The surface that this minibinder covered, on a FadR/GntR family transcriptional regulator from Bacillaceae, was a strip of leucines and valines presented by neighbouring helices. Histidines lay along one edge, and loops near one end offered a mix of nonpolar and charged side chains.

Target sequence: ALLMKKEDVKQLLEVRKLLEIGVASLAAEKRTEADLERIQDALKEMGSIEADGELGEKADFAFHLALADASQNELLKHLMNHVSSLLLDTMRDTRKIWLFSKKTSVQRLYEEHERIYNAVAAGNGAQAEAAMLAHLTNVEDVLSGYFEENVQ

Starting binder, 65 residues: SRRARRRAYRRKIRKLRALIRELKADIRYYESGLGGNPRRDKLVIKILKTLTKIAKSRIEILKAL

Here is the predicted structure of the unmutated complex.
């Protein structure tokens, strides 16, 4: 069962867009090599998630927090930790929606995160912003489609 | 079981109430001007208030279960 209202999911995604586009850009600018290793480790775990769905949601979560760490901005890290406290319980439900919808896949989600990682590794802030926005927009589209089909 | 499920819901509610207390403390900090950047802090306050609303909404859903 979904433990969040449609409107609350939409508002949480809006907050994520406000924070994470900037996080990606700043991470591209300020990340260290150690930061890149942590982001890559989370991405690699996402590549193995076909065997364990629960691991996939944890790896996705770790990827976004590692980006926040790479931004070198303590306020962005703090705000992302607040967001993550609300996301952890809801990611199980949103992942079920993604897999059920057949409009996205574990491979597509991996490729979306890989594009973000590549932009950050290249130090390309504009590319990192675009990749993060595209990712969050795809998440929003899948969830909106679910609510349109399943609102009763 | 139903009893185990209700205990899990109450634990989640306690965690959400703790989060709300933390969020409200942060809001008071930034509304007092202590963050030092008024334009940025206005956006931060908006984000914190939105998260607080979502957490409260989650508590109400859990209470109804």
């Amino acid at each position: 069962a979904l433990l969040m209202k449609k409107e609350d999911v939409k508002q949480l995604l809006e907050v994520r867009k406000l924070l994470e586009i900037g996080v990606a850009s700043l991470a591209a600018e300020k990340r260290t090599e150690a930061d890149l290793e942590r982001i890559q480790d989370a991405l690699k775990e996402m590549g193995s998630i076909e065997a364990d769905g629960e691991l996939g949601e944890k790896a996705d979560f770790a990827f976004h927090l590692a980006l926040a760490d790479a931004s070198q901005n303590e306020l962005l890290k703090h705000l992302m930790n607040h967001v993550s406290s609300l996301l952890l319980d809801t990611m199980r439900d949103t992942r079920k929606i993604w897999l059920f919808s057949k409009k996205t896949s574990v491979q597509r989600l991996y490729e979306e995160h890989e594009r973000i990682y590549n932009a950050v590794a290249a130090g390309n802030g504009a590319q990192a912003e675009a990749a993060m926005l595209a990712h969050l927009t795809n998440v929003e589209d899948v969830l909106s489609g679910y609510f349109e089909e399943n609102v009763q | 079981s139903r009893r185990a499920r209700r205990r899990a819901y109450r634990r989640k509610i306690r965690k959400l109430r703790a989060l709300i207390r933390e969020l409200k403390a942060d809001i008071r900090y930034y509304e007092s001007g202590l963050g030092g950047n008024p334009r940025r802090d206005k956006l931060v306050i908006k984000i914190l208030k939105t998260l607080t609303k979502i957490a409260k909404s989650r508590i109400e859903i859990l209470k109804a279960l």

All structures and outcomes here were computed predictions, and none was confirmed by experiment.

At the start, the binder's second helix laid V44, I47, L48, T50, L51 and I54 along the strip, while R58 and I61 reached the target's L3 and M4. From the first helix, L19 and L23 leaned on the target around H82, S85 and L86, and D26 hydrogen-bonded to the target's H78 and H82. Each step was made on the running best, and its changes were carried forward only if it improved on that design.

The first step, V44M, K53N and L65A, gave a poorer predicted binder. On the second helix, the longer M44 left the target's L79 for L75, which binder R40 stopped touching, so the methionine may have displaced its neighbour. The other changes removed only glancing contacts with the target's Q11 and L3.

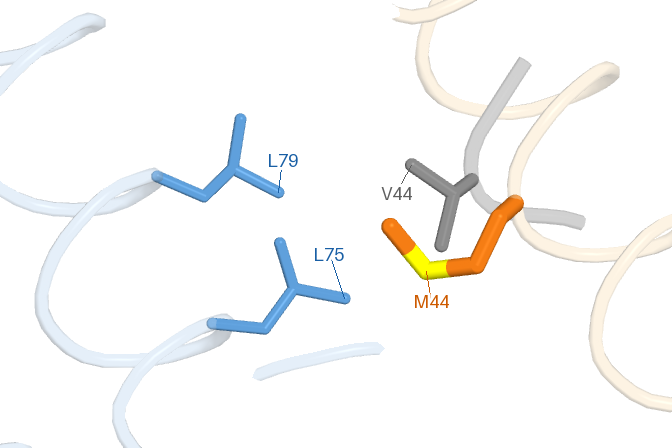
V44M, with the old side chain in gray, the new one in orange, and target L75 and L79 in blue. Throughout, dashed lines are the polar contacts of just the one model drawn; the text goes by what most predictions agree on, which may be fewer bonds.

With E22D and I54N, predicted binding was weaker. Binder I54 had nestled among the target's D8, Q11, L12 and L86, whereas asparagine kept only L86. Position 22 grazed the target's H82 either way, so a polar amide in a largely nonpolar pocket was the likelier cause.

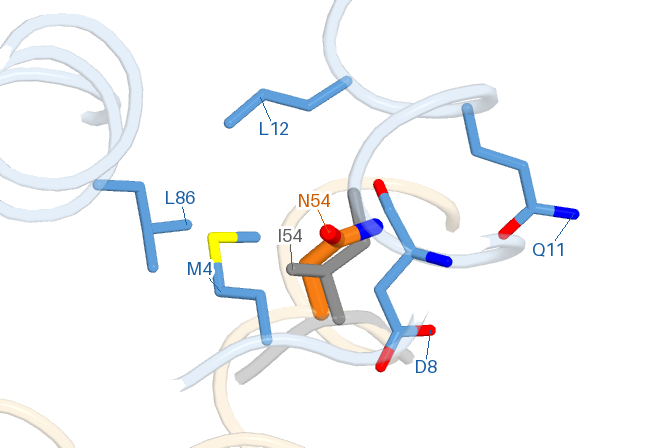
I54N among target M4, D8, Q11, L12 and L86.

Next came R40W, T50R and I61Q, all on the second helix, and the result was a poorer predicted binder. W40 spread over the target's L75 and L76, and R50 exchanged contact with Q11 for a salt bridge to the target's E14. Q61 hydrogen-bonded to the backbone of target L3 but gave up the isoleucine's packing against L3 and M4. Exposed polar bonds compete with water and may not have repaid that loss.

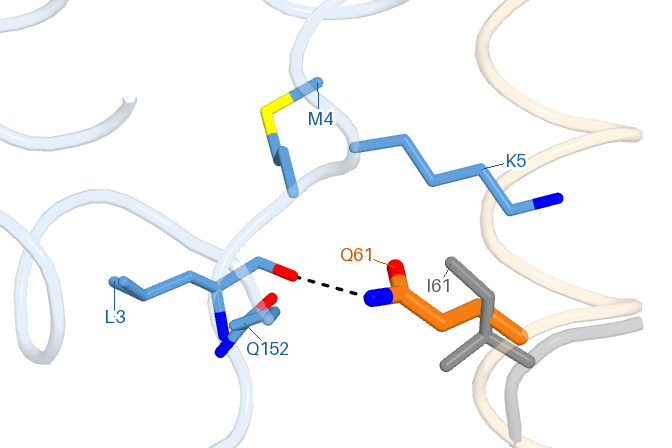
I61Q beside target L3, M4 and K5.

Combining R40E with L51V made predicted binding much weaker. The glutamate let go of the target's L75, and the shorter valine, midway along the second helix, still met the target's L86 but no longer reached V83. A gap in the middle of the interface could have been costly, although the two changes were not separated.

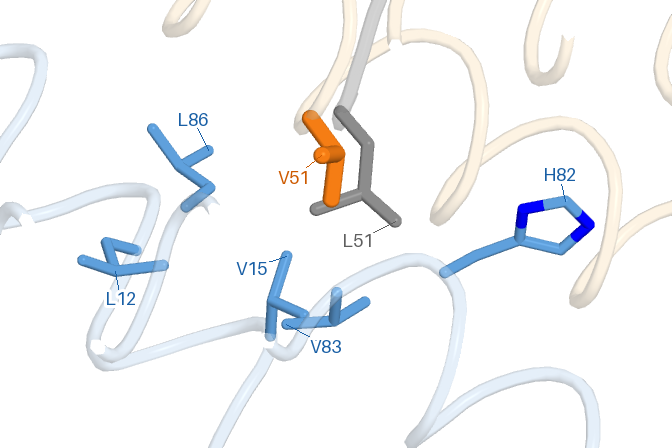
L51V with target L12, V15, H82, V83 and L86.

L19D, E22A, L48H and A55P produced a far poorer predicted binder, which could not be placed reliably on the target. Binder L19 had rested on the target's S85 and L86, and L48 on its L79. Making those leucines charged or polar, or breaking the second helix's backbone hydrogen bonding with proline, could each have done harm.

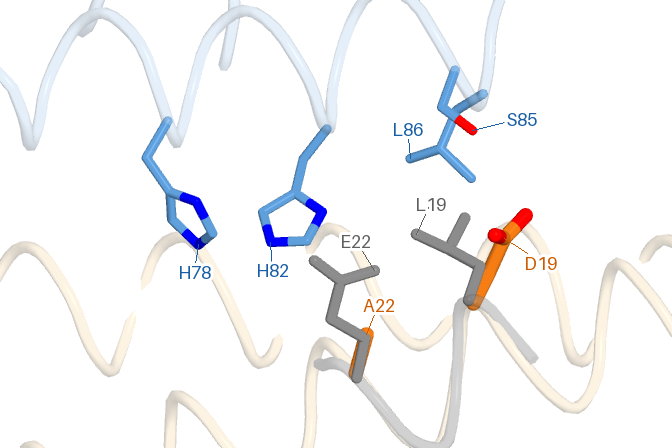
L19D and E22A with target H78, H82, S85 and L86.

Predicted binding was weaker after K12F, L23M and Y30R on the first helix. F12 settled against the target's D89, M23 stayed on H82, and R30 only brushed L75, as the tyrosine had. The visible losses were indirect: binder D26 lost its hydrogen bond to target H82, and binder I47 came off target L19.

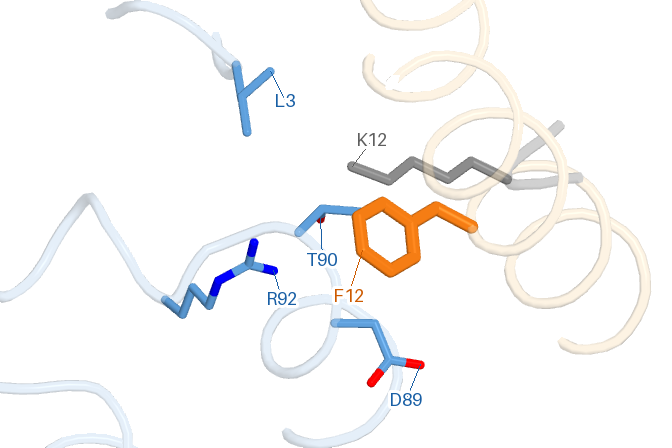
K12F near target L3, D89, T90 and R92.

The step with K12H, D26H, R40L and I54M left predicted binding much weaker. No dependable arrangement of the complex emerged, so there were no new contacts to read. Both the aspartate that had bonded to the target's histidines and the isoleucine beside its L12 and L86 were replaced, perhaps loosening the two helices at once.

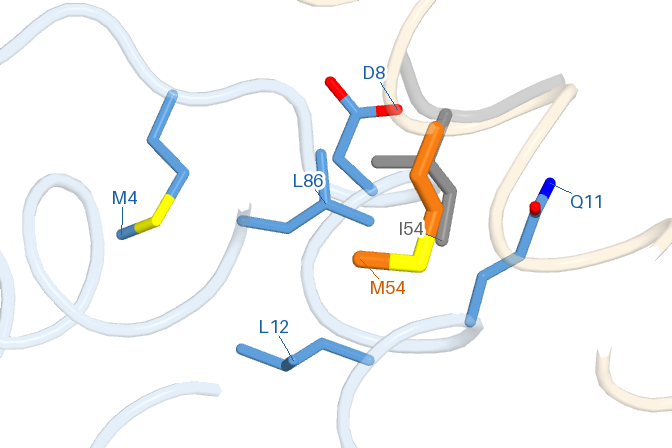
I54M with target M4, D8, Q11, L12 and L86.

Y30F, R40L, V44L and L48T together made a poorer predicted binder. F30 and L44 gathered on the target's L75 while L40 left it, and the small, polar T48 scarcely reached the target's L79. Fresh binder contacts with target L18 and V15 did not make up the difference. As with methionine earlier, a larger residue at 44 moved off L79, suggesting that this leucine was worth keeping covered.

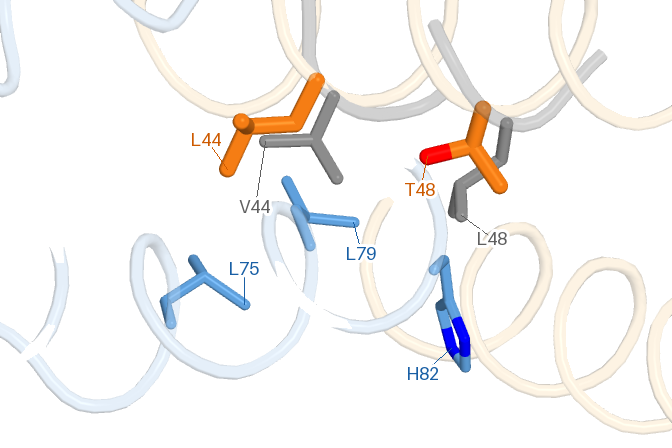
V44L and L48T beside target L75, L79 and H82.

After K12R, E22S, L23A and I61N, predicted binding was weaker. R12 formed salt bridges with the target's D89 and D93, and binder R58 also paired with D93. However, A23 largely withdrew from target H82, S22 only skimmed the histidines, and N61 lost the grip on target L3 and M4. Charge pairs at the rim apparently did not replace nonpolar packing.

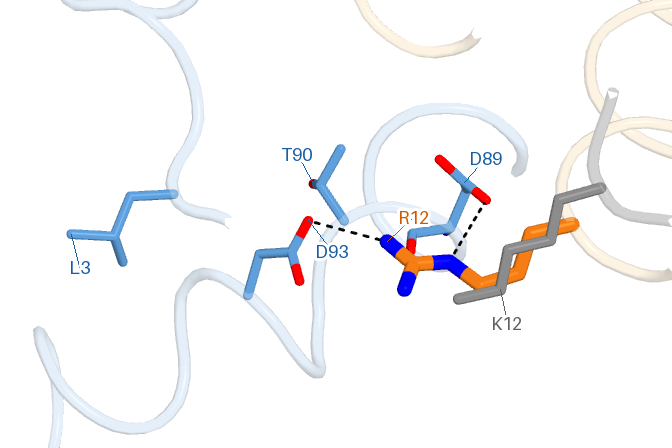
K12R near target D89, T90 and D93.

The pair L23I and I54T yielded a much poorer predicted binder. Position 23 stayed against the target's H82, but T54 retained only L86 from the isoleucine's pocket, and binder T50 slipped off target Q11. This echoed I54N, though isoleucine's weaker preference for helices at 23 may have added to the cost.

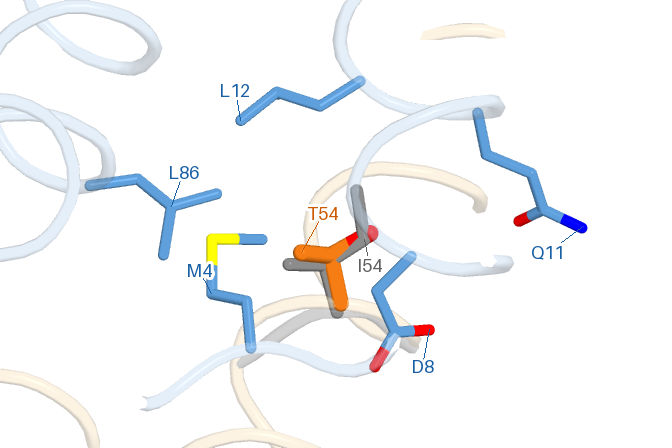
I54T among target M4, D8, Q11, L12 and L86.

With Y30R, L43S and T50E, predicted binding became far weaker. Binder T50 had sat against the target's Q11 and V15, whereas glutamate hardly met Q11 and left V15. S43 lost a light touch on target L18, binder I47 parted from target L19, and R30 remained peripheral. Polar replacements along the second helix probably suited this greasy stretch badly.

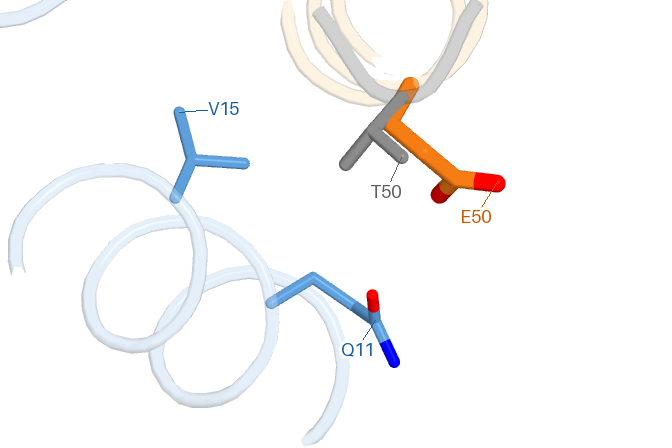
T50E beside target Q11 and V15.

R58Q and I61L, near the end of the second helix, gave a better predicted binder, which became the running best. L61 kept the packing against the target's L3 and M4. Q58 touched only M4, giving up the arginine's contacts with target L3 and T90, including its backbone hydrogen bond. The contacts did not explain the improvement.

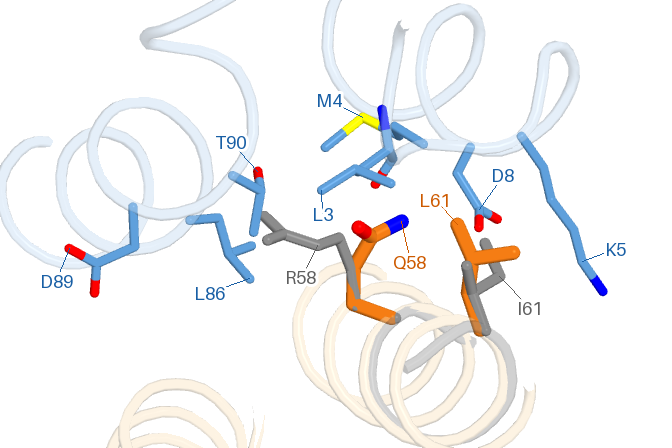
R58Q and I61L with target L3, M4, K5 and T90.

On that background, L19Q, L23D and L61V made predicted binding much weaker. Q19 traded packing against the target's H82, S85 and L86 for a hydrogen bond to S85. D23 bonded to target H82 while binder D26 lost its own bond there, and the shorter V61 shifted from target L3 and M4 to K5. Both helices seemed to have surrendered useful nonpolar contact.

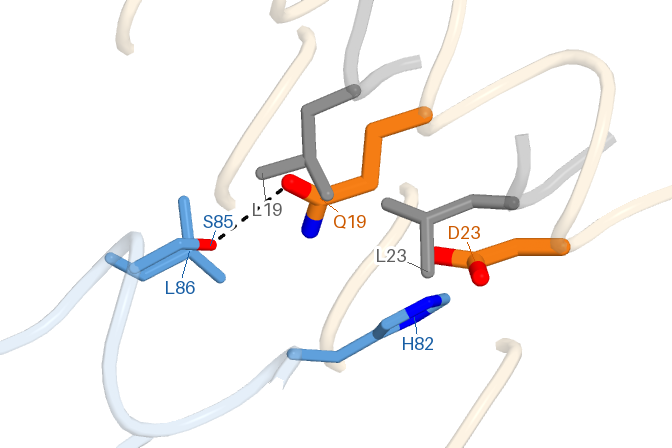
L19Q and L23D facing target H82, S85 and L86.

Introducing L19M, I54W, A55Q and L61V gave a far poorer predicted binder, with no trustworthy placement on the target. Tryptophan may have been too bulky for the pocket that I54 had filled, especially with a larger neighbour at 55 near the target's L86, but the simultaneous changes left the cause open.

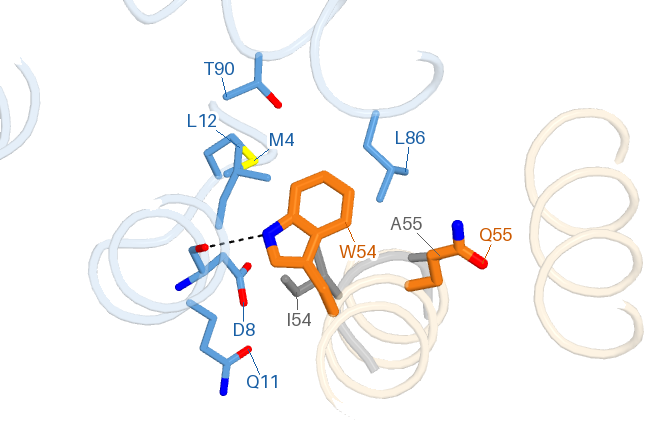
I54W and A55Q with target D8, Q11, L12 and L86.

With D26E, S57N and Q58V, predicted binding was stronger, and all three were carried forward. E26 preserved the hydrogen bonds to the target's H78 and H82 and now lay against both residues. N57 likewise kept the bond to target D8 while adding packing. V58 moved from target M4 to L3 and T90, and binder L62 joined it on L3. Some contact with target S85 and Q11 was lost, but closer packing around existing polar bonds plausibly outweighed it.

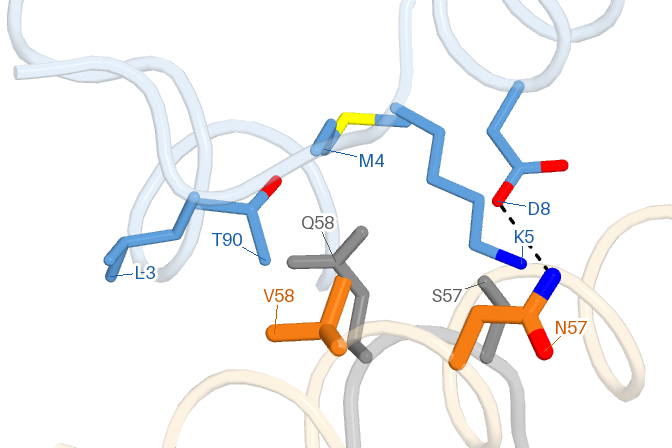
Q58V and S57N beside target L3, M4, D8 and T90.

L16E, L23M, S32A and L61I made a better predicted binder and the new running best. E16 came to rest on the target's L86, M23 stayed on H82, and A32 remained clear of the target. I61 covered target L3 as well as M4, although V58 left L3. Meanwhile, binder K12 moved away from the like-charged target R92, exchanging a backbone hydrogen bond at D89 for bonds at S85, L86 and L88. The glutamate one turn away may have steered that lysine, but no change was tested alone.

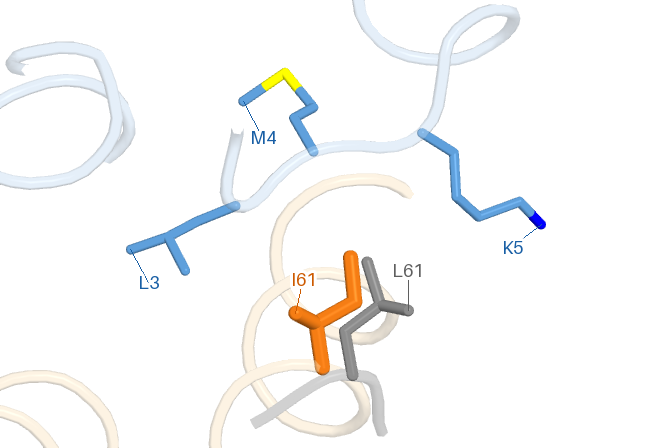
L61I next to target L3, M4 and K5.

L51M with L65I left predicted binding weaker. M51 reached the target's H82 and L86 in addition to V83, while the terminal I65 still only grazed target L3. Yet binder K12 and E16 lost their holds on L86, and V58 came off target T90, so the longer side chain may have nudged its surroundings apart.

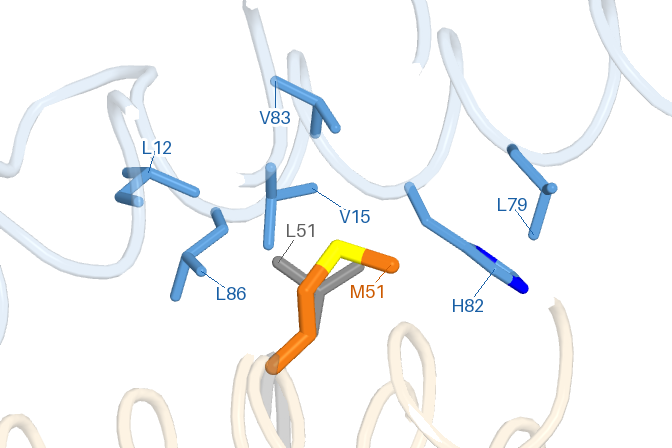
L51M among target L12, V15, H82, V83 and L86.

The best design overall was a far better predicted binder than the start. It carried L16E, L23M, D26E, S32A, S57N and R58V, with position 61 back at its original isoleucine, and its interface was modelled with confidence.

Final sequence: SRRARRRAYRRKIRKERALIREMKAEIRYYEAGLGGNPRRDKLVIKILKTLTKIAKNVIEILKAL

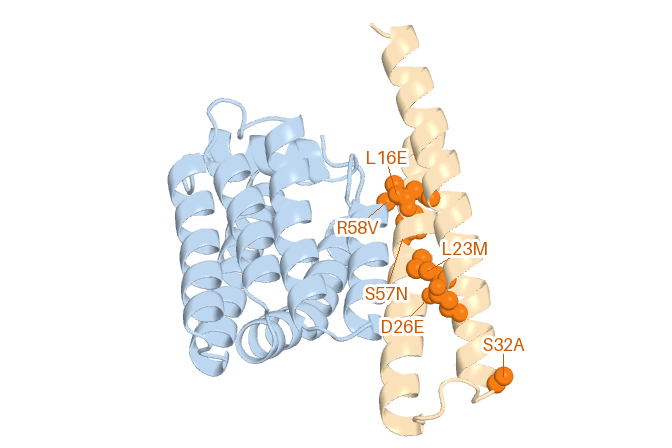
The whole final complex, with the target in pale blue, the binder in pale orange, and side chains that differ from the start as orange spheres.

For this target, the predictions favored a closely fitted, mostly nonpolar face on the binder's second helix: V44 and L48 over target L79, I47 on target L19, T50 against target Q11 and V15, L51 on target V83, and I54 between target L12 and L86. Every step that altered 44, 48, 50, 51 or 54 fared worse, though always in company with other changes. Farther along, they favored isoleucine or leucine at 61 against the target's L3 and M4, with asparagine at 57 bonding to D8 and valine at 58 beside T90.

On the first helix, the predictions favored leucine at 19, leucine or methionine at 23, and an acidic residue at 26 to engage the target's H78 and H82, with K12, accompanied by E16, reaching the target backbone around L86. They disfavored designs that shrank, enlarged or added polarity to the central nonpolar residues, put proline in the second helix, or gained salt bridges and hydrogen bonds at the rim at the expense of existing packing.